Shaping a nanobody against a DUF3368 domain-containing protein

A surface that mixes hydrophobic helices with charged side chains and exposed backbone poses a chemical problem: a binder must cover the greasy parts without stranding the polar groups beside them. Our target, a DUF3368 domain-containing protein from Methanomicrobiales, offers such a surface.

Here is the target: MQIVDLEPGQVSEIYKLHREHRGLSYRDLSAFVLARDTQAVLVTGDGHLRMMAGKNGVTCHGTLWVLDALVDAGILTGPHAADALRTMQANNRWLPKTECEARIRTWKP

And here is the starting nanobody: DVQLVESGGGLVQPGGSLRLSCAASESISEYYVMAWYRQGPGEQRELVAVIMNDDTAFYADSVKGRFTISRDNAKNMVYLLMSNLRPEDTAVYYCNRLKGEPWGQGTQVTVSS

Backbone model:
């Protein structure tokens, strides 16, 4: 197994970012810095991290991507995915309202 | 890349139970969704169960009510508790991130009378 070491400059930046984004863990910020600096894709359910990633040009997948994948794989029916999304909306203010409503309309017409 | 080692498979009779384990070589706390897949003889690998970072879980209809996925981020472990096993559950079981790569060697589960 290879562990990607952070450079001293990346460590310093993560510390600074944590002061600005106290709701994000050091591991969240490490994942962001590495994804940005390696042009990798970030997958997270954290809306704050997703918003920060978007503002910095990091490709990011969130909760809707996960639900889409589960419907595509047949794990969830459309109606069940819609119900799950409503529950997640109640617990996560970061979910994009317009995109969520569009999914729900498609999944539970 | 993260290395994933599946274990806990074996030969069991129908109605039996097994607990599969997935050990990760490094922290999985940043992986939002972990999953178990399985591949039966001559079949494509299929998604069986997923678990999100907040322990929310989803299951394929074929295993719902019989299988339980769990994760322990502190120990870098993912588990699949399988009960009331049926012959059609016979497969090699793999853990991974949702749509992730690479794949481990998997662990063989054989349900036979």
């Amino acid at each position: 197994m290879q562990i990607v070491d952070l450079e001293p400059g990346q460590v310093s930046e993560i510390y600074k970012l944590h002061r600005e984004h106290r709701g994000l863990s050091y591991r969240d910020l490490s994942a962001f810095v590495l994804a940005r600096d390696t042009q990798a894709v970030l997958v997270t359910g954290d809306g704050h991290l997703r918003m920060m990633a978007g503002k910095n040009g990091v490709t990011c997948h969130g909760t809707l991507w996960v639900l889409d994948a589960l419907v595509d794989a047949g794990i969830l029916t459309g109606p069940h995915a819609a119900d799950a999304l409503r529950t997640m909306q109640a617990n996560n203010r970061w979910l994009p309202k317009t995109e969520c409503e569009a999914r729900i309309r498609t999944w539970k017409p | 890349d993260v290395q994933l080692v599946e274990s806990g498979g074996g030969l069991v009779q129908p109605g039996g139970s097994l607990r599969l384990s997935c050990a990760a070589s490094e922290s999985i706390s940043e992986y939002y969704v972990m999953a178990w897949y399985r591949q039966g003889p001559g079949e494509q690998r299929e998604l069986v169960a997923v678990i999100m970072n907040d322990d929310t879980a989803f299951y394929a209809d074929s295993v719902k009510g019989r299988f339980t996925i769990s994760r322990d981020n502190a120990k870098n472990m993912v588990y699949l508790l399988m009960s009331n096993l049926r012959p059609e559950d016979t497969a090699v079981y793999y853990c991974n991130r949702l749509k992730g790569e690479p794949w481990g060697q998997g662990t063989q589960v054989t349900v036979s009378s």

Every structure and every effect on binding comes from computation, with nothing measured. Residues are numbered sequentially along each chain, not by an antibody scheme. Changes are always to the binder, and each candidate is made from, and compared with, the current lead.

We begin with threonine in place of Phe58, in CDR2, and the candidate is predicted to bind far worse. The phenyl ring lies against target Leu70, Leu76, Ala84 and Met88; with threonine, the binder cannot be placed reliably. This design probably depends on that hydrophobic cover, so we keep the starting sequence.

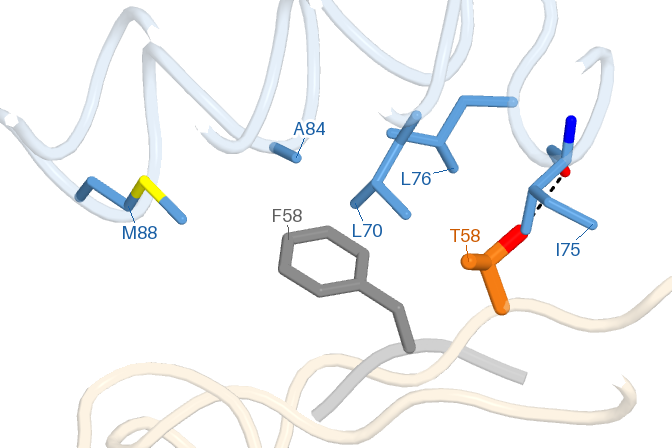
Threonine (new, orange) in place of Phe58 (old, gray), with target Leu70, Leu76, Ala84 and Met88 in blue. Only one of the repeated predictions is pictured each time, with dashes for its possible hydrogen bonds; only those that persist from model to model count as bonds in the text.

Next come histidine in place of Tyr31, in CDR1, and glycines in place of Asn53 and Tyr59, in CDR2. This candidate scores above the start. Tyr31 has no steady partner, whereas His31, in a shifted pose, hydrogen-bonds to target Asp28 and Thr44, touches Ala31 and Leu49, and pairs backbones with Val43. Binder Tyr32 moves from target Thr44, Gly45 and Thr63 to Ala31. Neither glycine gains a contact, which points toward histidine without isolating it. All three changes carry forward.

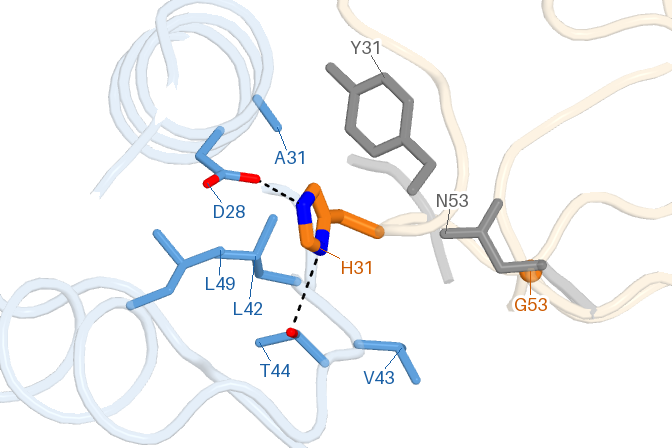
Histidine in place of Tyr31 and glycine in place of Asn53, with the old binder laid onto the new pose near target Asp28, Val43 and Thr44.

With methionine in place of Val33, in CDR1, the modelled interaction gets much weaker. Valine rests on target Val43, while methionine leaves no dependable pose. The longer chain may not fit, and valine stays.

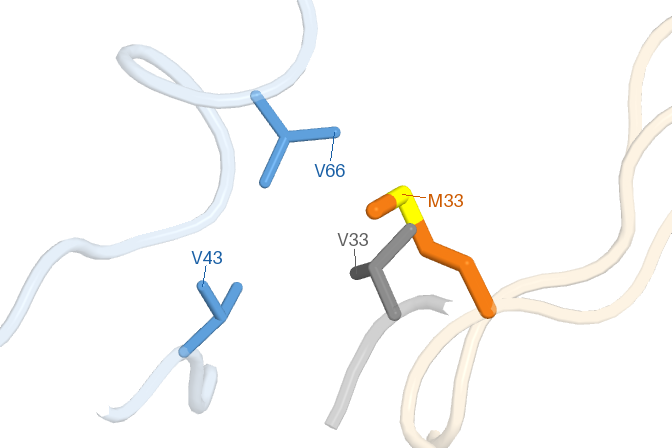
Methionine in place of Val33, beside target Val43 and Val66.

Arginine in place of Glu26 and alanine in place of Ser29, both in CDR1, score below the current lead. Their faint contacts with target Val4 and Arg27 vanish, and binder His31 and Tyr32 lose hydrogen bonds to target Thr44 and Ala31. The loop may sit less well, so neither change is kept.

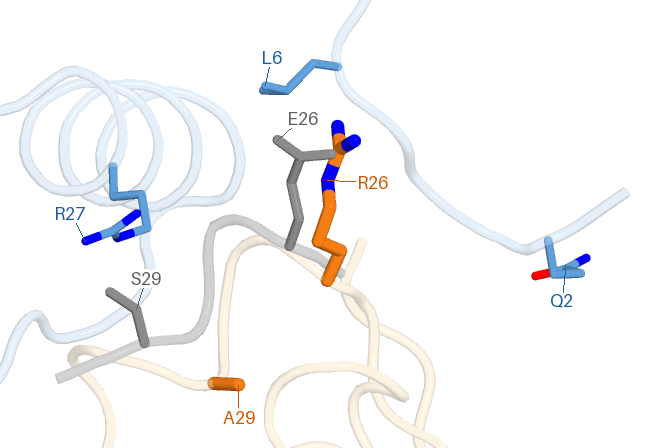
Arginine in place of Glu26 and alanine in place of Ser29, with target Gln2, Leu6 and Arg27.

Now take phenylalanine in place of His31 and, in CDR3, lysine in place of Arg97. We expect a weaker binder. Phenylalanine preserves the packing and backbone pairing, but its ring cannot hydrogen-bond to target Asp28 or Thr44. Lysine loses arginine's hydrogen bond to target Thr38. Either loss could matter, and both changes are dropped.

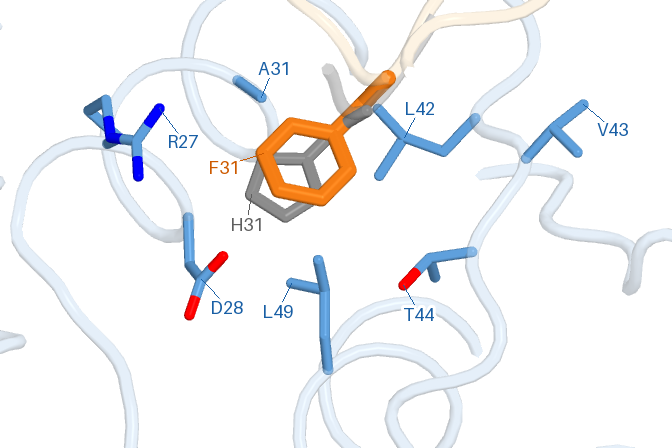
Phenylalanine in place of His31, among target Asp28, Ala31, Thr44 and Leu49.

Leucine in place of Ser29 is predicted to bind worse. Serine grazes target Arg27, leucine finds no partner, and binder Leu98 comes away from target Trp65 and Val66. The local contacts do not explain that distant loss. Serine remains.

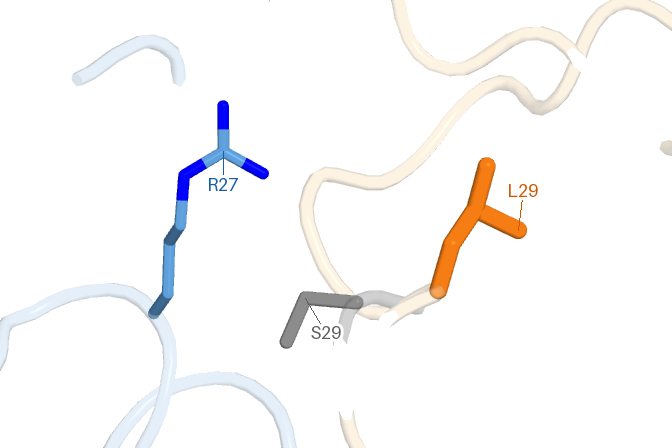
Leucine in place of Ser29, near target Arg27.

Phenylalanine in place of His31, now alone, scores below the current lead. The hydrogen bonds to target Asp28 and Thr44 go again, along with the contact to Leu49. Here the change is isolated, and it suggests that histidine's ring nitrogens supply something that aromatic packing cannot.

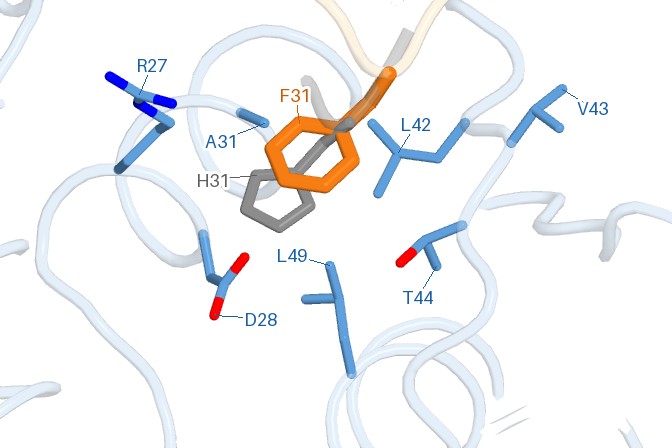
Phenylalanine in place of His31, with target Asp28, Val43, Thr44 and Leu49.

With glycine in place of Asp55, in CDR2, the modelled interaction gets stronger. Neither residue touches the target steadily, so the effect is presumably indirect, through loop flexibility or the removed charge. Elsewhere, binder Ser25 meets target Asp5 and binder Ser27 hydrogen-bonds to it, although Glu26 brings a like charge close and CDR3 loses some packing. This becomes the current lead.

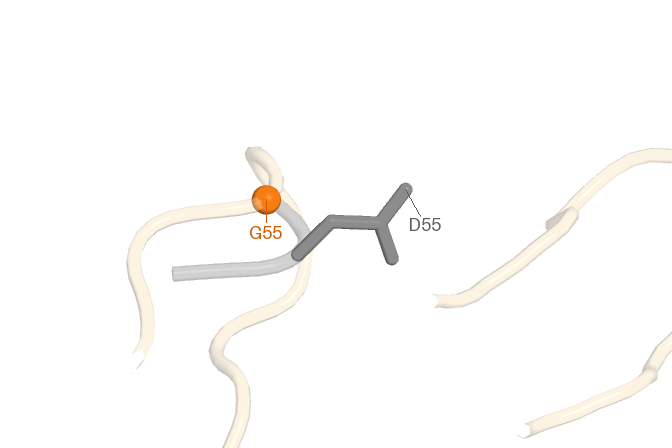
Glycine in place of Asp55, with no target residue near enough to draw.

The next candidate has arginine in place of Ser27, threonine in place of Ser29 and lysine in place of Arg97. By the model, it is far less likely to bind. Little Ser27 fits against target Leu6, Ser30 and Leu34 while bonding to Asp5; arginine gives that up and approaches the target's own Arg27, probably with repulsion. Thr29 leaves that same target arginine, and Lys97 loses the bond to target Thr38. We cannot apportion the blame, and keep none.

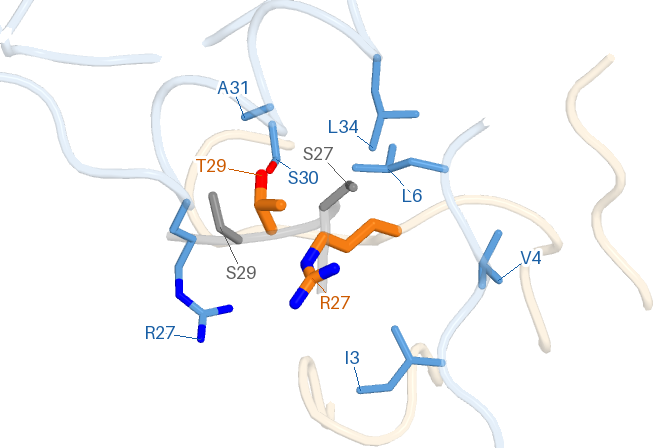
Arginine in place of Ser27 and threonine in place of Ser29, near target Leu6, Arg27, Ser30 and Leu34.

Asparagine in place of Ser27, threonine in place of Tyr32 and tyrosine in place of Val33 together score far below the current lead. No trustworthy pose emerges. Tyr32 normally lies along a target helix, hydrogen-bonding to the backbone of Ala31 and Ala35. Threonine probably lacks that reach, though crowding at the other two positions could also be responsible.

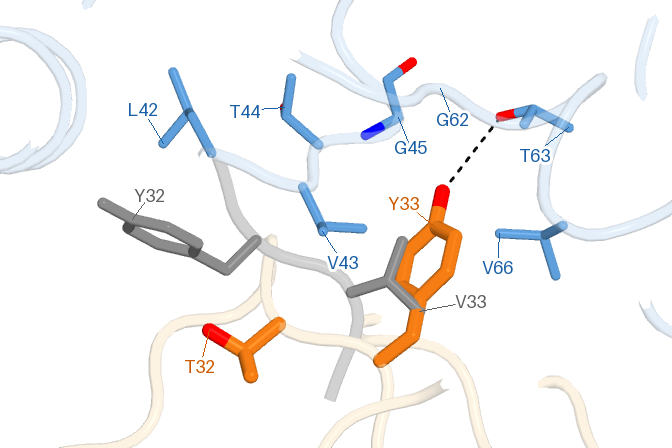
Threonine in place of Tyr32 and tyrosine in place of Val33, with target Leu42, Val43, Thr44 and Val66.

Phenylalanine in place of Leu98, in CDR3, is predicted to bind better. Leucine reaches only target Trp65, while the ring also reaches Ala69 and Leu70. A broader nonpolar face seems to suit this helix, and Phe98 joins the current lead.

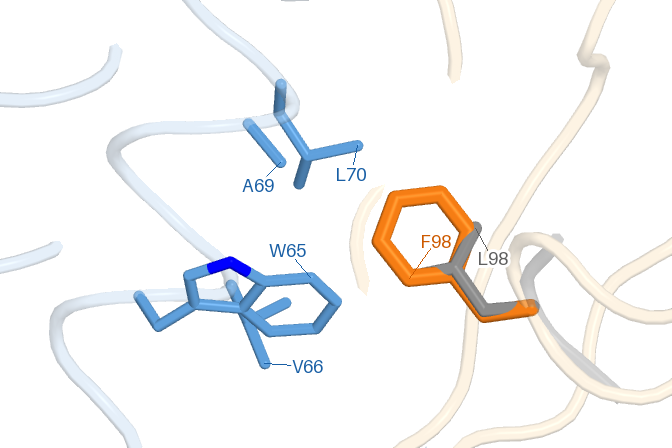
Phenylalanine in place of Leu98, beside target Trp65, Val66, Ala69 and Leu70.

Tyrosine in place of Phe58 is expected to give a weaker binder. Both rings contact target Leu67, Leu70, Leu76, Ala84 and Met88. The hydroxyl gains no hydrogen bond, so burying it may be the cost. The change is set aside.

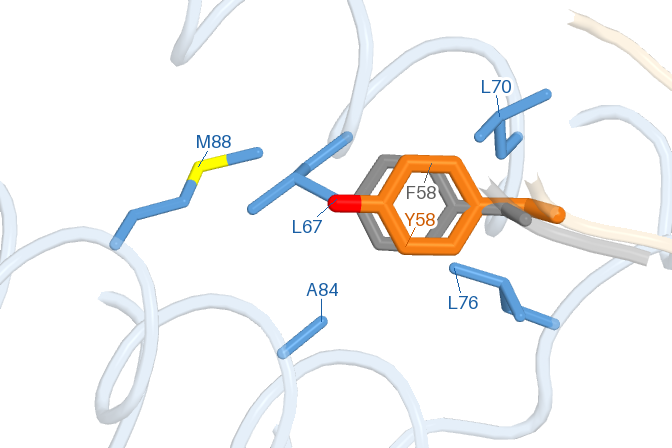
Tyrosine in place of Phe58, among target Leu67, Leu70, Leu76, Ala84 and Met88.

Now we pair asparagine in place of Thr56 with threonine in place of Phe58, and the candidate scores above the current lead. Thr58 retains only target Met88, but Asn56, unlike its predecessor, touches Met88 and hydrogen-bonds to target Asn91. Binder Val33, Leu47 and Met52 gain contacts with target Val66, Leu70 and Met88, respectively. These gains may offset the ring whose removal was so costly earlier. Since the background has changed too, asparagine cannot take sole credit. Both changes carry forward.

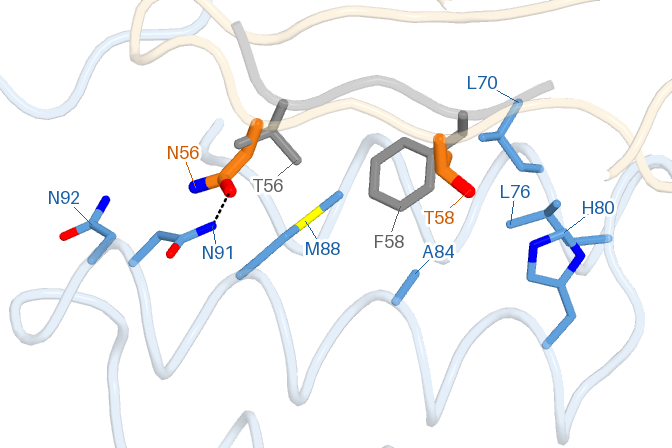
Asparagine in place of Thr56 and threonine in place of Phe58, with target Leu70, Met88 and Asn91.

Isoleucine in place of Thr58 scores about level with the current lead. It adds packing against target Leu67, Leu76 and Ala84, but binder Val33 leaves target Val66, and binder Asp54 loses a hydrogen bond to target Asn92. Gains and losses apparently cancel, so threonine stays.

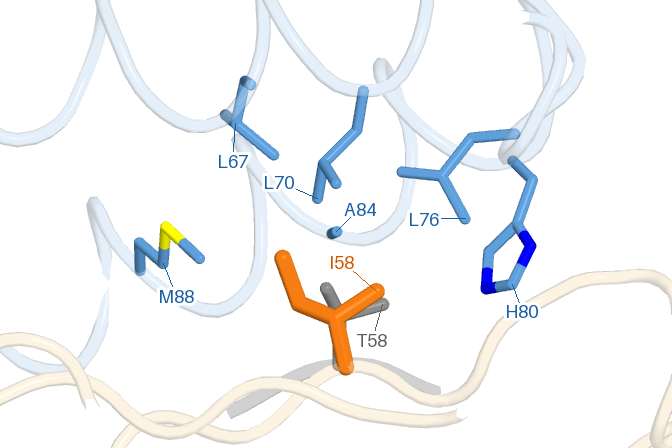
Isoleucine in place of Thr58, near target Leu67, Leu76, Ala84 and Met88.

With tryptophan in place of Phe98, the modelled interaction gets far weaker. Both rings touch target Trp65, Val66, Ala69 and Leu70, so local contacts offer no explanation. The bulkier indole may displace the binder, whose Val2 loses its backbone pairing with target Val4 while CDR1 sheds contacts. We retain phenylalanine.

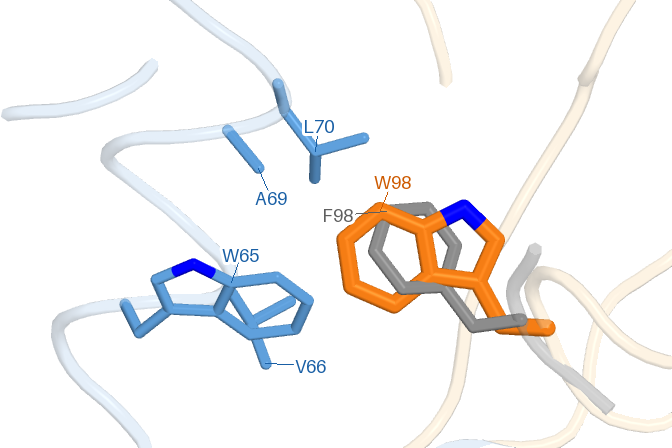
Tryptophan in place of Phe98, with target Trp65, Val66, Ala69 and Leu70.

Tyrosine in place of His31, with isoleucines in place of Val33 and Asn56, is predicted to bind much worse. The pose shifts. Tyr31 bonds to target Asp28 but no longer Thr44, Ile33 keeps valine's partners, and Ile56 trades the hydrogen bond to target Asn91 for contact with Thr87. Extra bulk seems a poor substitute for those polar links, though no single cause is isolated.

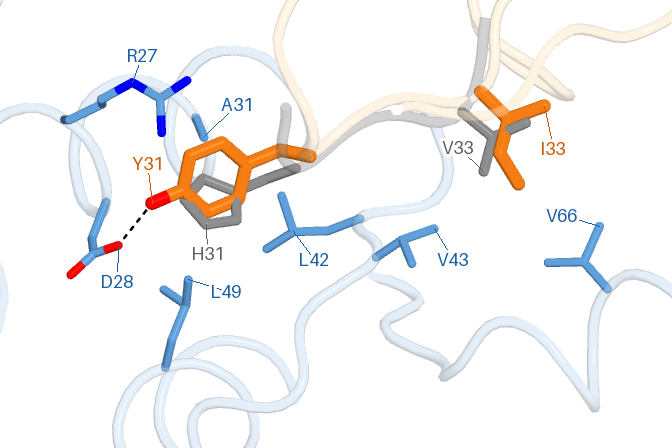
Tyrosine in place of His31 and isoleucine in place of Val33, near target Asp28, Val43 and Val66.

Glycine in place of Ser29, proline in place of Tyr32 and threonine in place of Asn56 make binding far less likely, by the model. The original residues engage target Arg27, the Ala31 to Ala35 stretch and Asn91; the candidate finds no reliable placement. Proline removes the phenol and restricts the backbone, plausibly distorting CDR1, but the other changes may contribute.

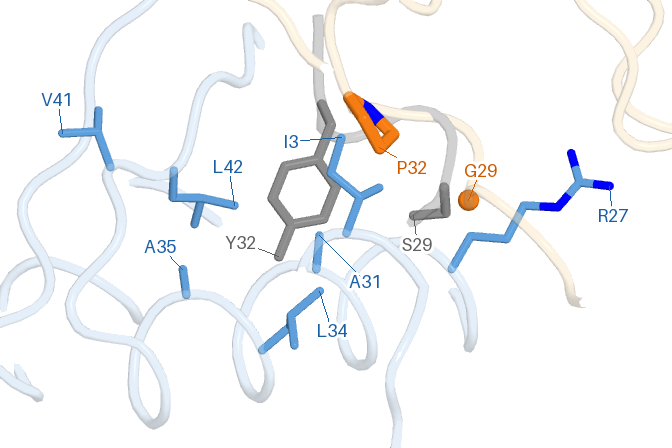
Proline in place of Tyr32 and glycine in place of Ser29, with target Arg27, Ala31, Ala35 and Leu42.

The best design overall therefore carries His31, Gly53, Gly55, Asn56, Thr58, Gly59 and Phe98. It is predicted to bind far better than the start, with a confidently modelled interface.

Its sequence is: DVQLVESGGGLVQPGGSLRLSCAASESISEHYVMAWYRQGPGEQRELVAVIMGDGNATGADSVKGRFTISRDNAKNMVYLLMSNLRPEDTAVYYCNRFKGEPWGQGTQVTVSS

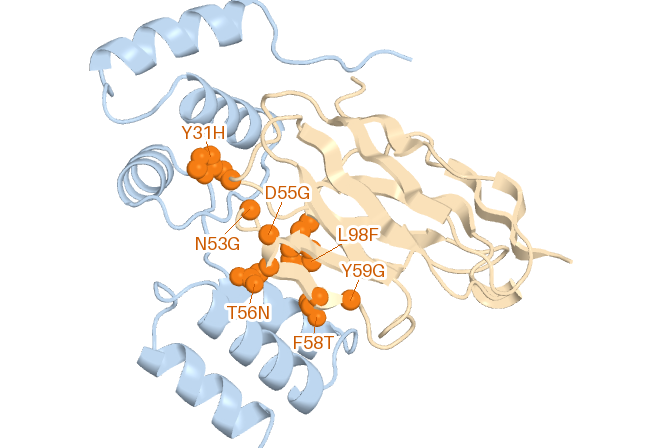
The final complex, with the target pale blue, the binder pale orange and side chains that differ from the start as orange spheres.

So what does this target want? In the binder's CDR1, the predictions favor small serines at 27 and 29, a histidine at 31 that bonds to both target Asp28 and Thr44, a tyrosine at 32 reaching helix backbone, and a compact valine at 33. In CDR3, they favor phenylalanine at 98 over leucine or tryptophan, with Arg97 bonding to target Thr38. In CDR2, they favor glycine at 55 and an asparagine at 56 that reaches target Asn91; in that setting, threonine or isoleucine serves at 58. Support for positions 27, 32, 56 and 97 comes only from combined changes.

The predictions discourage leucine at 29, a purely nonpolar ring at 31, a long chain at 33, tyrosine at 58, and removing the ring at 58 without compensating contacts nearby.